# Swapping residues in a helical minibinder against a phage protein

The starting design was a 77-residue minibinder that laid two helices against a largely helical surface of its target, a phage protein. Nothing here was measured: the structures and the binding outcomes are all computational predictions.

Target sequence: MNPNELMDKLDMCIAALTKGNIQLKTLGLKKAESERVYRIALAKKIFSLKMDKVQVSLIRDLSRGDQEISRLRLERDIANNDYYVCKSSMENIKVEIEILRSKLVWLRNELGIS

Starting binder: MSLKELEKRLRQLKLRYQIITRQHFLYFILSASGEGSGSMSPEEIANVLSSLQDEKEEVRKAMLRVEEEISEAKRRQ

Modelled complex:
Amino acid sequence: MNPNELMDKLDMCIAALTKGNIQLKTLGLKKAESERVYRIALAKKIFSLKMDKVQVSLIRDLSRGDQEISRLRLERDIANNDYYVCKSSMENIKVEIEILRSKLVWLRNELGIS
Amino acid sequence: MSLKELEKRLRQLKLRYQIITRQHFLYFILSASGEGSGSMSPEEIANVLSSLQDEKEEVRKAMLRVEEEISEAKRRQ
């Protein structure tokens, strides 16, 4: 791979990180909101079960198994997945940038010596 | 369909969703140049992104339907 090709790949990776950082912020906000919605709904369900005099030992199972709570938990899991896939992919781009930088240093030294 | 089979199907859908999400991100970063990449034009990249987004939404809907079926099965027990 020649130096111009390495520089082009590096530029693409830097652009991808910039775009990915914006996406990561958006997904982080969606993740936080989905967690908040789930936690509020779960707390309301637990309070409702307590008001209905449900046996304390059953409250955890009944609240966690509630259809709406289960749906919100899945929504939170989906938002978490979107966030961590983006974050993991950006870490991979950072590793590729370091590899490309190392290749450029090697080529600069090779050309400077020969 | 048994509760065990429904839970297995949900796990399989979650894995498919993760794969599609990774593919979508790969094309998302290819679009960063604005000029296309390799053999793909910007229009071709945008079409793939749109198709992957549609598939993500279909799998998301399927996960929600299976979750509802799991909840119904648990109420019958």

On the binder's first helix, Tyr17, Thr21, Arg22 and Phe25 followed the target from Ile78 to Ser89, while Phe28, Ile29, Ser31 and Ala32 covered a patch around target Ala16 and Lys19. The second helix ran along the target from Gln67 to Ile78, with binder Arg60 forming a salt bridge to target Glu75.

Each mutant put two swaps into the best design so far, the incumbent, so individual effects could only be inferred. Residues below are the binder's unless assigned to the target.

## p.Phe28His and p.Leu64Gln

Phe28 on helix 1 lay against target Lys19 and Gln23, and Leu64 on helix 2 against target Leu74 and Glu75. The way I see it, this pair was a large loss for predicted binding. No reliable pose emerged, perhaps because both helices traded a hydrophobic contact for a more polar side chain.

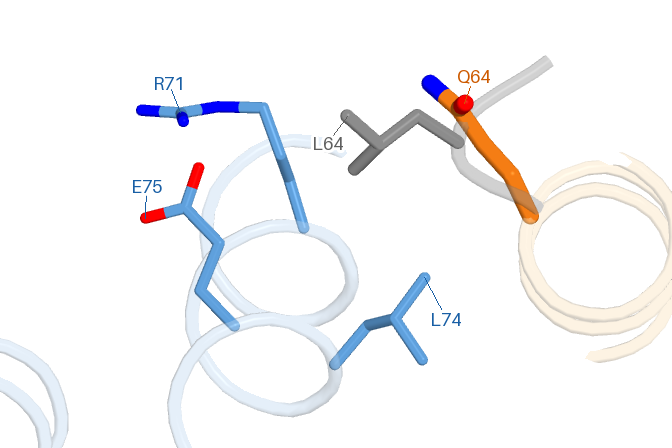
The p.Leu64Gln swap beside target Arg71, Leu74 and Glu75, with the old side chain gray, the new one orange and target residues blue. The close-ups each come from a single predicted structure, whose polar contacts are dashed; a bond that most other predictions lack is treated as absent in the text.

## p.Phe25Asn and p.Ser31Asn

On helix 1, Phe25 covered target Cys86 and Ser89, while Ser31 hydrogen-bonded to target Lys19. If tested, this mutant would be expected to come out far behind the incumbent. Its placement was uncertain. Asparagine is a poor helix former and probably could not replace the ring's nonpolar surface.

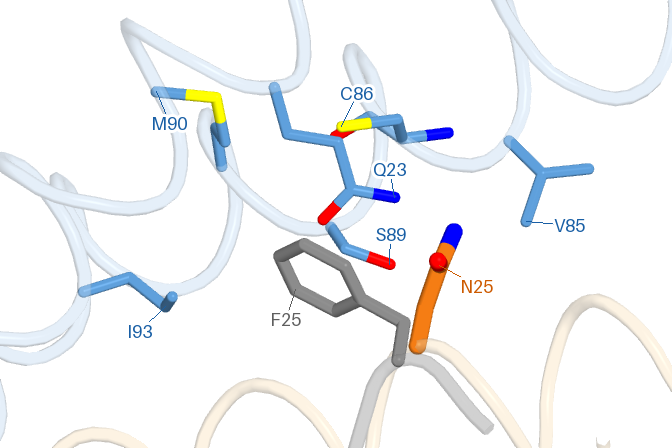
The p.Phe25Asn site, with target residues including Val85, Cys86 and Ser89.

## p.Lys14Arg and p.Arg22Gln

Lys14 on helix 1 only grazed target Leu74 and Asp77, and Arg22 rested on target Val85. With these swaps in place, predicted binding rose, and both were carried forward.

Arg14 packed against target Asp77 and formed a salt bridge with it, Gln22 kept the contact with target Val85, and Glu67 gained a hydrogen bond to target Ser70. Arginine's longer reach and broad guanidinium group plausibly suited the aspartate, though Gln22 may have contributed.

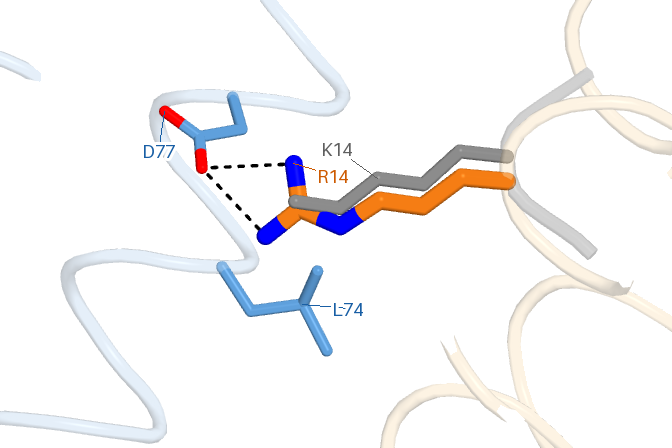
The p.Lys14Arg swap near target Leu74 and Asp77.

## p.Leu10Tyr and p.Glu67Ala

Leu10 on helix 1 had no lasting target contact, whereas Glu67 on helix 2 touched target Leu74 and hydrogen-bonded to target Ser70. This form of the binder was predicted to grip much less tightly. Without a trustworthy pose, I could not tell whether shortening residue 67 or enlarging residue 10 mattered more.

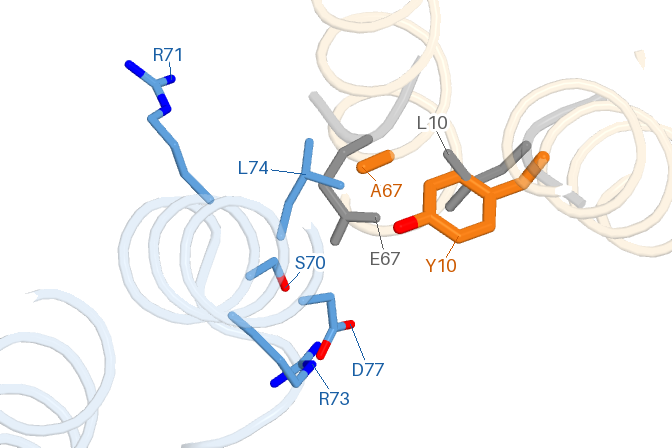
The p.Glu67Ala and p.Leu10Tyr swaps, with target Ser70, Leu74 and Asp77.

## p.Arg14Gln and p.Ala32Gly

Arg14 held the salt bridge to target Asp77, and Ala32, at the end of helix 1, sat on target Ala15 and Ala16. In summary, the pair was a predicted setback.

Gln14 merely brushed target Leu74, as Gly32 did target Lys19. Ile29 lost target Ile93, although the Phe28 backbone gained a hydrogen bond to target Lys19. Losing either the charge pair or alanine's snug methyl group could explain the result.

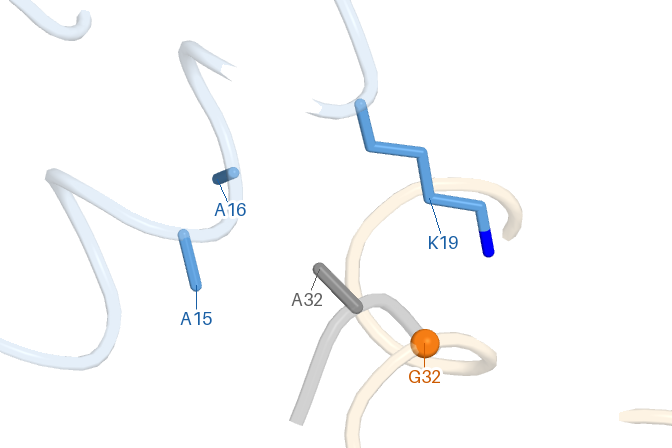
The p.Ala32Gly swap facing target Ala15, Ala16 and Lys19.

## p.Thr21Glu and p.Arg60Gln

Thr21 on helix 1 hydrogen-bonded to target Asn81 and touched target Val85. Arg60 on helix 2 paired with target Glu75 and leaned on target Ile78. The predicted outcome was a large loss of affinity, with no dependable pose. Glutamine cannot keep a salt bridge, and Glu21 may have been repelled by nearby target Asp82.

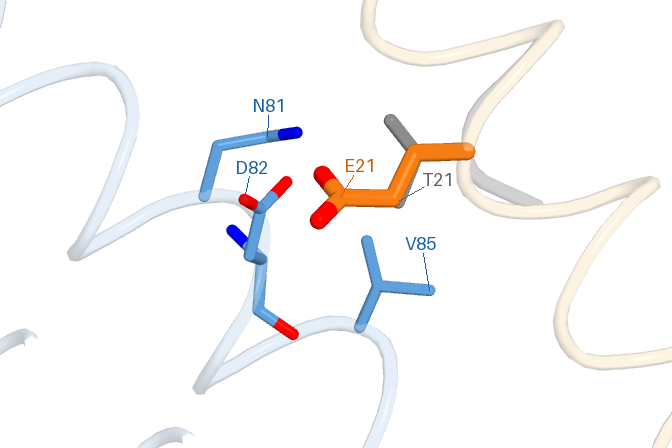
The p.Thr21Glu swap, overlaid on the earlier design's pose, with target Asn81, Asp82 and Val85.

## p.Ile29Leu and p.Ala32Met

Late in helix 1, Ile29 contacted target Ala16 and Ile93, while Ala32 met target Ala15 and Ala16. As I read it, this was a large loss for modelled binding.

Leu29 kept the same partners and Met32 added target Lys19, but Phe28 came off target Gln23. I suspect methionine was too bulky where the helices approached so closely.

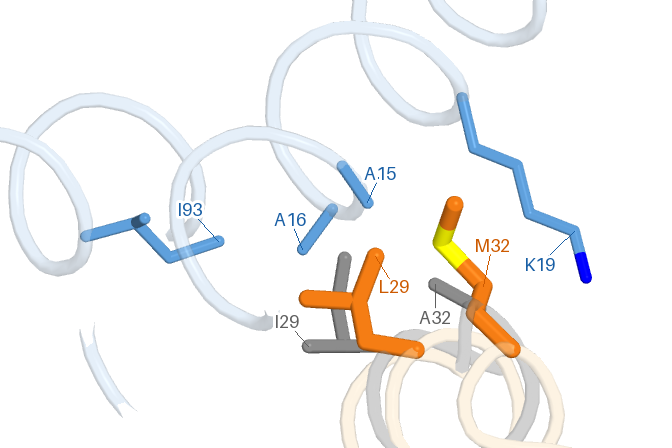
The p.Ala32Met and p.Ile29Leu swaps against target Ala15, Ala16, Lys19 and Ile93.

## p.Arg14Lys and p.Leu64Lys

Arg14 was paired with target Asp77, and Leu64 lay on target Leu74 and Glu75. In a test, this mutant would be expected to trail the incumbent badly. It could not be placed reliably. The starting design had docked with Lys14, so suspicion fell mainly on burying a charge where Leu64 had been.

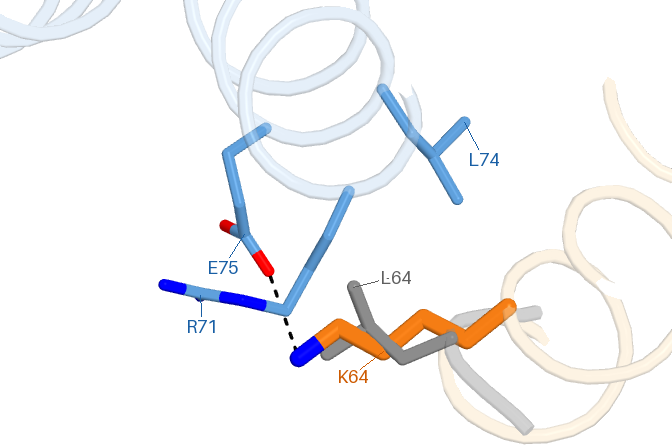
The p.Leu64Lys swap beside target Arg71, Leu74 and Glu75.

## p.Gln18His and p.Ile29Leu

Gln18, midway along helix 1, scarcely reached target Asn81, and Ile29 sat against target Ala16 and Ile93. With both swaps in place, computed binding rose, making this the new incumbent.

His18 hydrogen-bonded to target Asn81, and Leu29 added target Ser89. Phe25 shifted from that serine to target Gln23, Leu27 and Val85, while Glu67 and Glu68 lost hydrogen bonds to target Ser70 and Gln67, respectively. The stiffer histidine may have presented its polar group better than glutamine. Leucine's acceptance here also pointed to Met32 as the earlier problem.

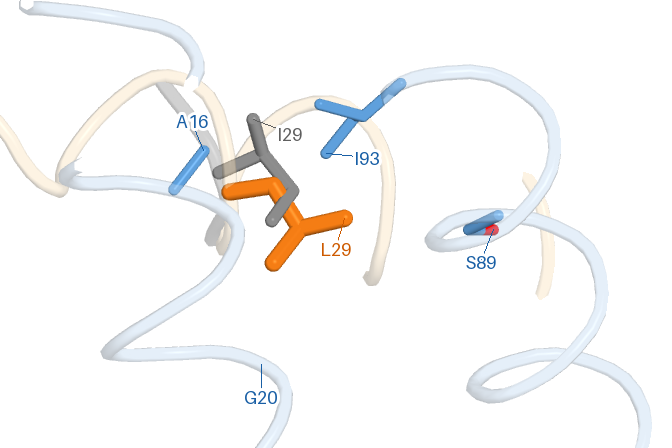
The p.Ile29Leu swap among target Ala16, Gly20, Ser89 and Ile93.

## p.Leu15Ala and p.Gly36Arg

Leu15 on helix 1 made no consistent target contact, and Gly36 in the loop skimmed target Met12. This form was predicted to grip about as tightly as the incumbent and was not kept. Glu67 regained its hydrogen bond to target Ser70, but neither new side chain engaged further, suggesting both positions were peripheral.

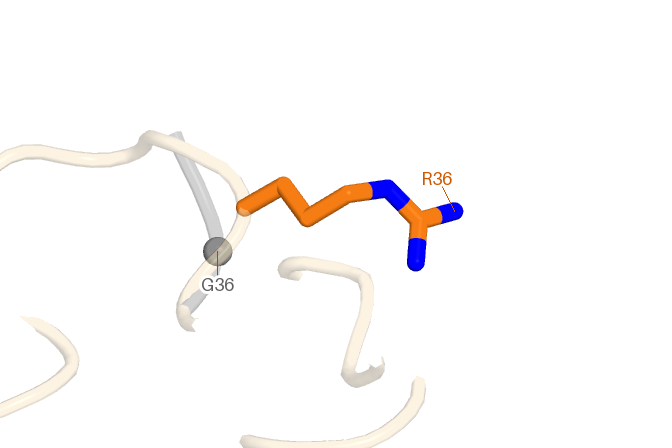
The p.Gly36Arg swap, with no target residue near enough to draw.

## p.Ser33Thr and p.Arg75Ala

Ser33 in the loop lightly touched target Met12, and Arg75, late in helix 2, hydrogen-bonded to target Gln67. The prediction amounted to a neutral change, so the incumbent stayed.

Thr33 settled onto target Met12, Ala75 made no lasting contact, and Leu29 lost target Ser89. These effects were presumably small or cancelled out.

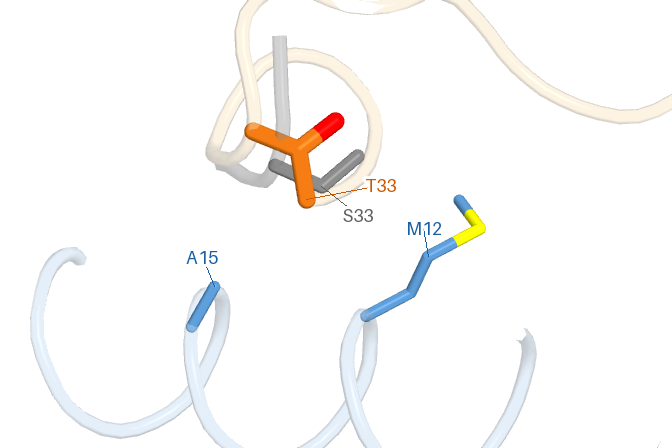
The p.Ser33Thr swap near target Met12 and Ala15.

## p.Arg14Ala and p.Thr21Ile

Arg14 bridged to target Asp77, while Thr21 rested on target Val85. The predicted outcome was a loss of affinity.

Ile21 added target Asn81 and Met63 added target Leu74, but Ala14 no longer engaged the target. Tyr17 lost target Asn81, Leu29 lost target Ser89, and a salt bridge from Lys56 to target Asp82 disappeared. The added nonpolar packing apparently could not repay the lost charge pairs.

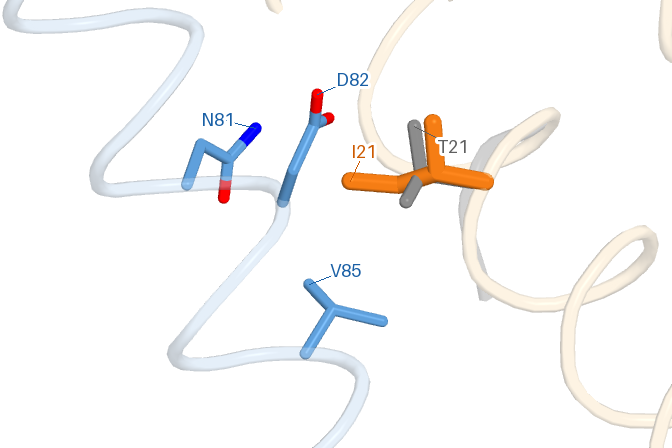
The p.Thr21Ile swap facing target Asn81, Asp82 and Val85.

## p.Ser37Asp and p.Glu68Arg

Ser37 in the loop grazed target Met12, as Glu68 on helix 2 did target Gln67. To my eye, this was a non-event for predicted binding, and neither swap was retained. Both contacts stayed marginal, probably explaining why even a charge reversal was tolerated.

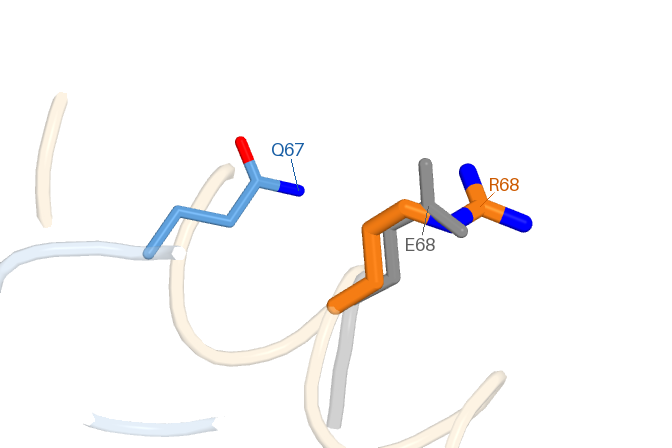
The p.Glu68Arg swap beside target Gln67.

## p.Arg60Ser and p.Glu67Ile

On helix 2, Arg60 engaged target Glu75 and Ile78, while Glu67 lay across target Ser70 and Leu74. If tested, this mutant would be expected to finish far behind the incumbent.

Ser60 only brushed target Leu74 and Ile78, and Ile67 kept just the leucine contact. Met63 and Leu64 gained some packing, but Phe25 shifted and Phe28 lost its backbone hydrogen bond to target Lys19. The missing salt bridge to target Glu75 was a likely cause, though not separable from the effect of Ile67.

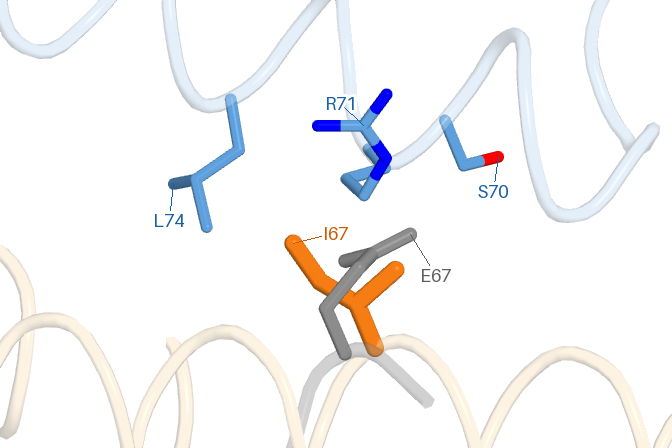
The p.Glu67Ile swap with target Ser70, Arg71 and Leu74.

## p.Gln22Lys and p.Glu67Tyr

Gln22 touched target Val85, and Glu67 touched target Ser70 and Leu74. With these swaps in place, predicted binding fell sharply.

Both replacements kept those partners, and Tyr67 added a hydrogen bond to target Arg73. Elsewhere, Tyr17 lost packing against target Asp82, and Phe25 traded target Leu27 and Val85 for target Ser89. The local contacts did not explain so large a drop.

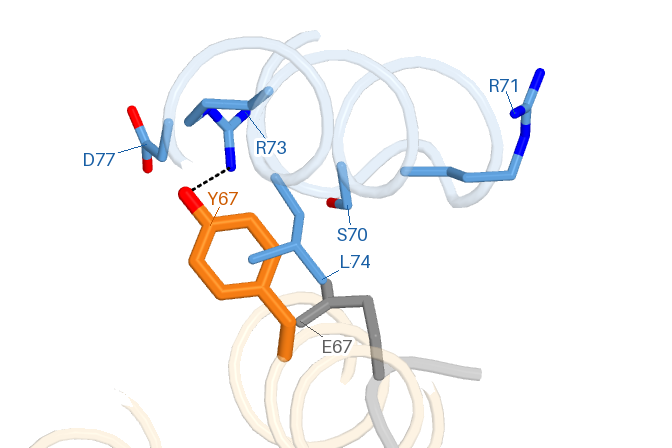
The p.Glu67Tyr site, with target residues including Ser70, Arg73 and Leu74.

## p.Phe25Met and p.Ser71Val

Phe25 spanned target Gln23, Leu27, Val85 and Cys86, while Ser71 on helix 2 met target Gln67. This form was predicted to grip more tightly and became the incumbent.

Met25 kept only target Val85 and Cys86, and Val71 stayed on target Gln67. Thr21 gained target Asp82 and the Glu68 backbone hydrogen-bonded to target Gln67, while Leu29 lost target Ser89 and Ala32 lost target Ala16. Flexible methionine may have let the helices seat better, or valine may have offered a better packing surface.

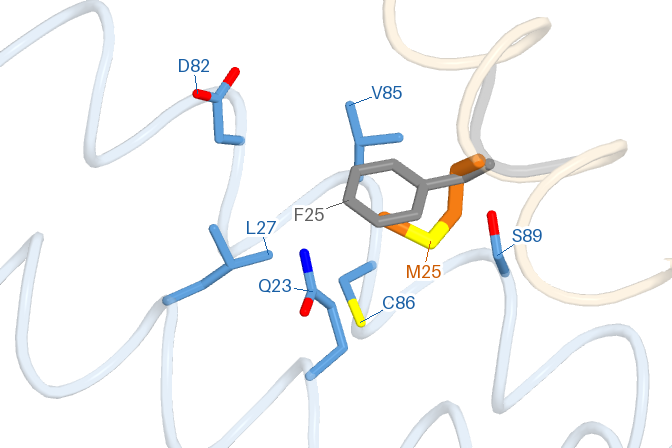
The p.Phe25Met site, with target residues including Gln23, Leu27, Val85 and Cys86.

## p.Phe28Val and p.Val71Asn

Phe28 covered target Lys19 and Gln23, its backbone hydrogen-bonding to the lysine, and Val71 rested on target Gln67. In short, the pair was a predicted setback.

Val28 retained only target Gln23. Asn71 hydrogen-bonded to target Gln67 and Ser70, and Leu29 picked up target Lys19, but Tyr17 lost packing against target Asp82 and Glu67 against target Leu74. The new bonds seemingly could not offset the lost packing.

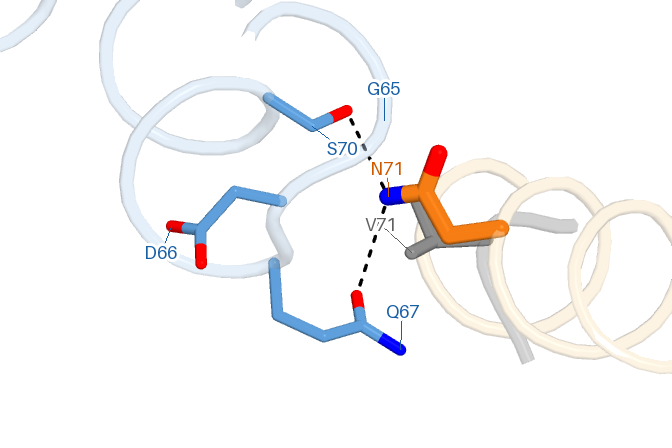
The p.Val71Asn swap near target Gly65, Asp66, Gln67 and Ser70.

## p.Ser37Thr and p.Glu67Lys

Ser37 hardly reached target Met12, while Glu67 lay against target Ser70 and Leu74. The predicted outcome was essentially no change in affinity, leaving the incumbent in place. Both replacements reproduced the old contacts, suggesting that a long, flexible side chain mattered more at position 67 than the sign of its charge.

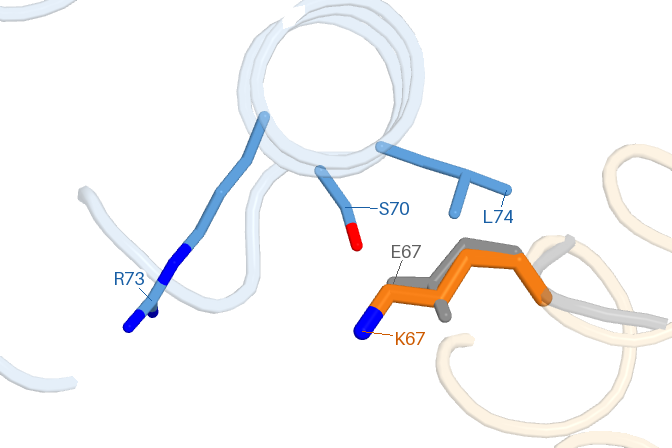
The p.Glu67Lys swap beside target Ser70, Arg73 and Leu74.

## p.Phe28Val and p.Leu29Trp

Phe28 engaged target Lys19 and Gln23, and its neighbor Leu29 touched target Ile93. The way I see it, this was a loss for predicted binding.

Trp29 added target Ala16. Val28 still touched target Lys19 but lost the backbone hydrogen bond and target Gln23, while Thr21 left target Asp82 and Met25 left target Val85. Both Val28 mutants fell behind, suggesting valine was too small here, although tryptophan's bulk may also have hurt.

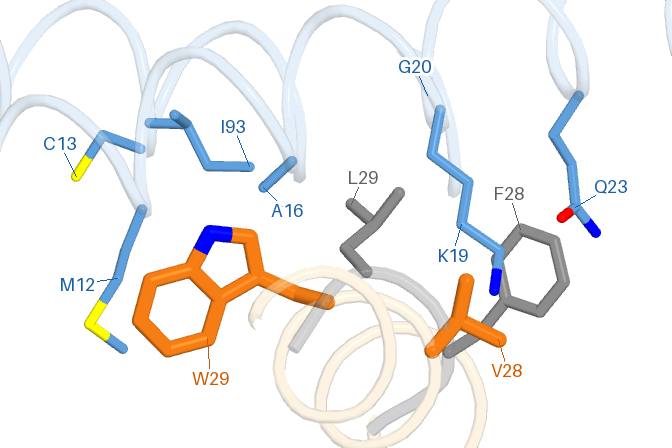
The p.Leu29Trp and p.Phe28Val swaps, with target Ala16, Lys19, Gln23 and Ile93.

## What this target wants from a binder

The best design carried p.Lys14Arg, p.Gln18His, p.Arg22Gln, p.Phe25Met, p.Ile29Leu and p.Ser71Val. It was predicted to bind far better than the start, with a confidently modelled interface.

Final binder: MSLKELEKRLRQLRLRYHIITQQHMLYFLLSASGEGSGSMSPEEIANVLSSLQDEKEEVRKAMLRVEEEIVEAKRRQ

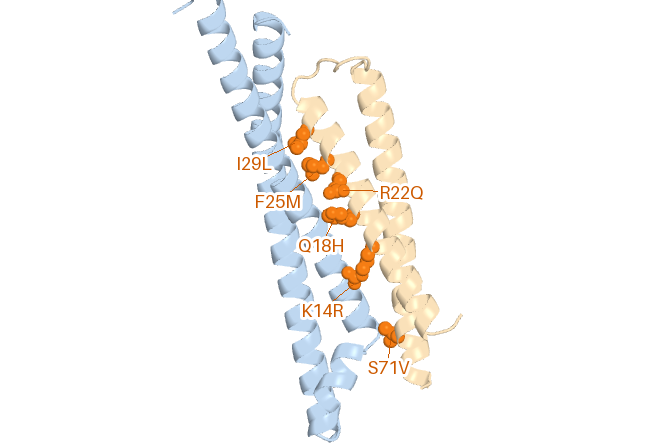
The whole final complex, with the target pale blue, the binder pale orange and side chains that differ from the start as orange spheres.

The predictions favored arginines at binder positions 14 and 60, opposite target Asp77 and Glu75, with Tyr17 and His18 hydrogen-bonding to target Asp82 and Asn81. They also favored nonpolar packing along both helices: Met25 on target Val85 and Cys86, Phe28 over target Lys19 and Gln23, Leu29 on target Ile93, Leu64 on target Leu74, and Val71 on target Gln67. Uncharged Thr21 and Gln22 fitted beside target Val85, position 32 suited alanine, and position 67 accepted glutamate or lysine. The loop swaps made little difference.

Since the swaps came in pairs, the cautions are inferences too. The predictions argued against removing either arginine, putting polar residues at 25, 28 or 64, shrinking Phe28, placing an acid at 21, or making Ala32 larger or smaller. Alanine, isoleucine and tyrosine at 67 appeared only in mutants that fared much worse, and an extra hydrogen bond was no guarantee of better predicted binding when established packing was lost.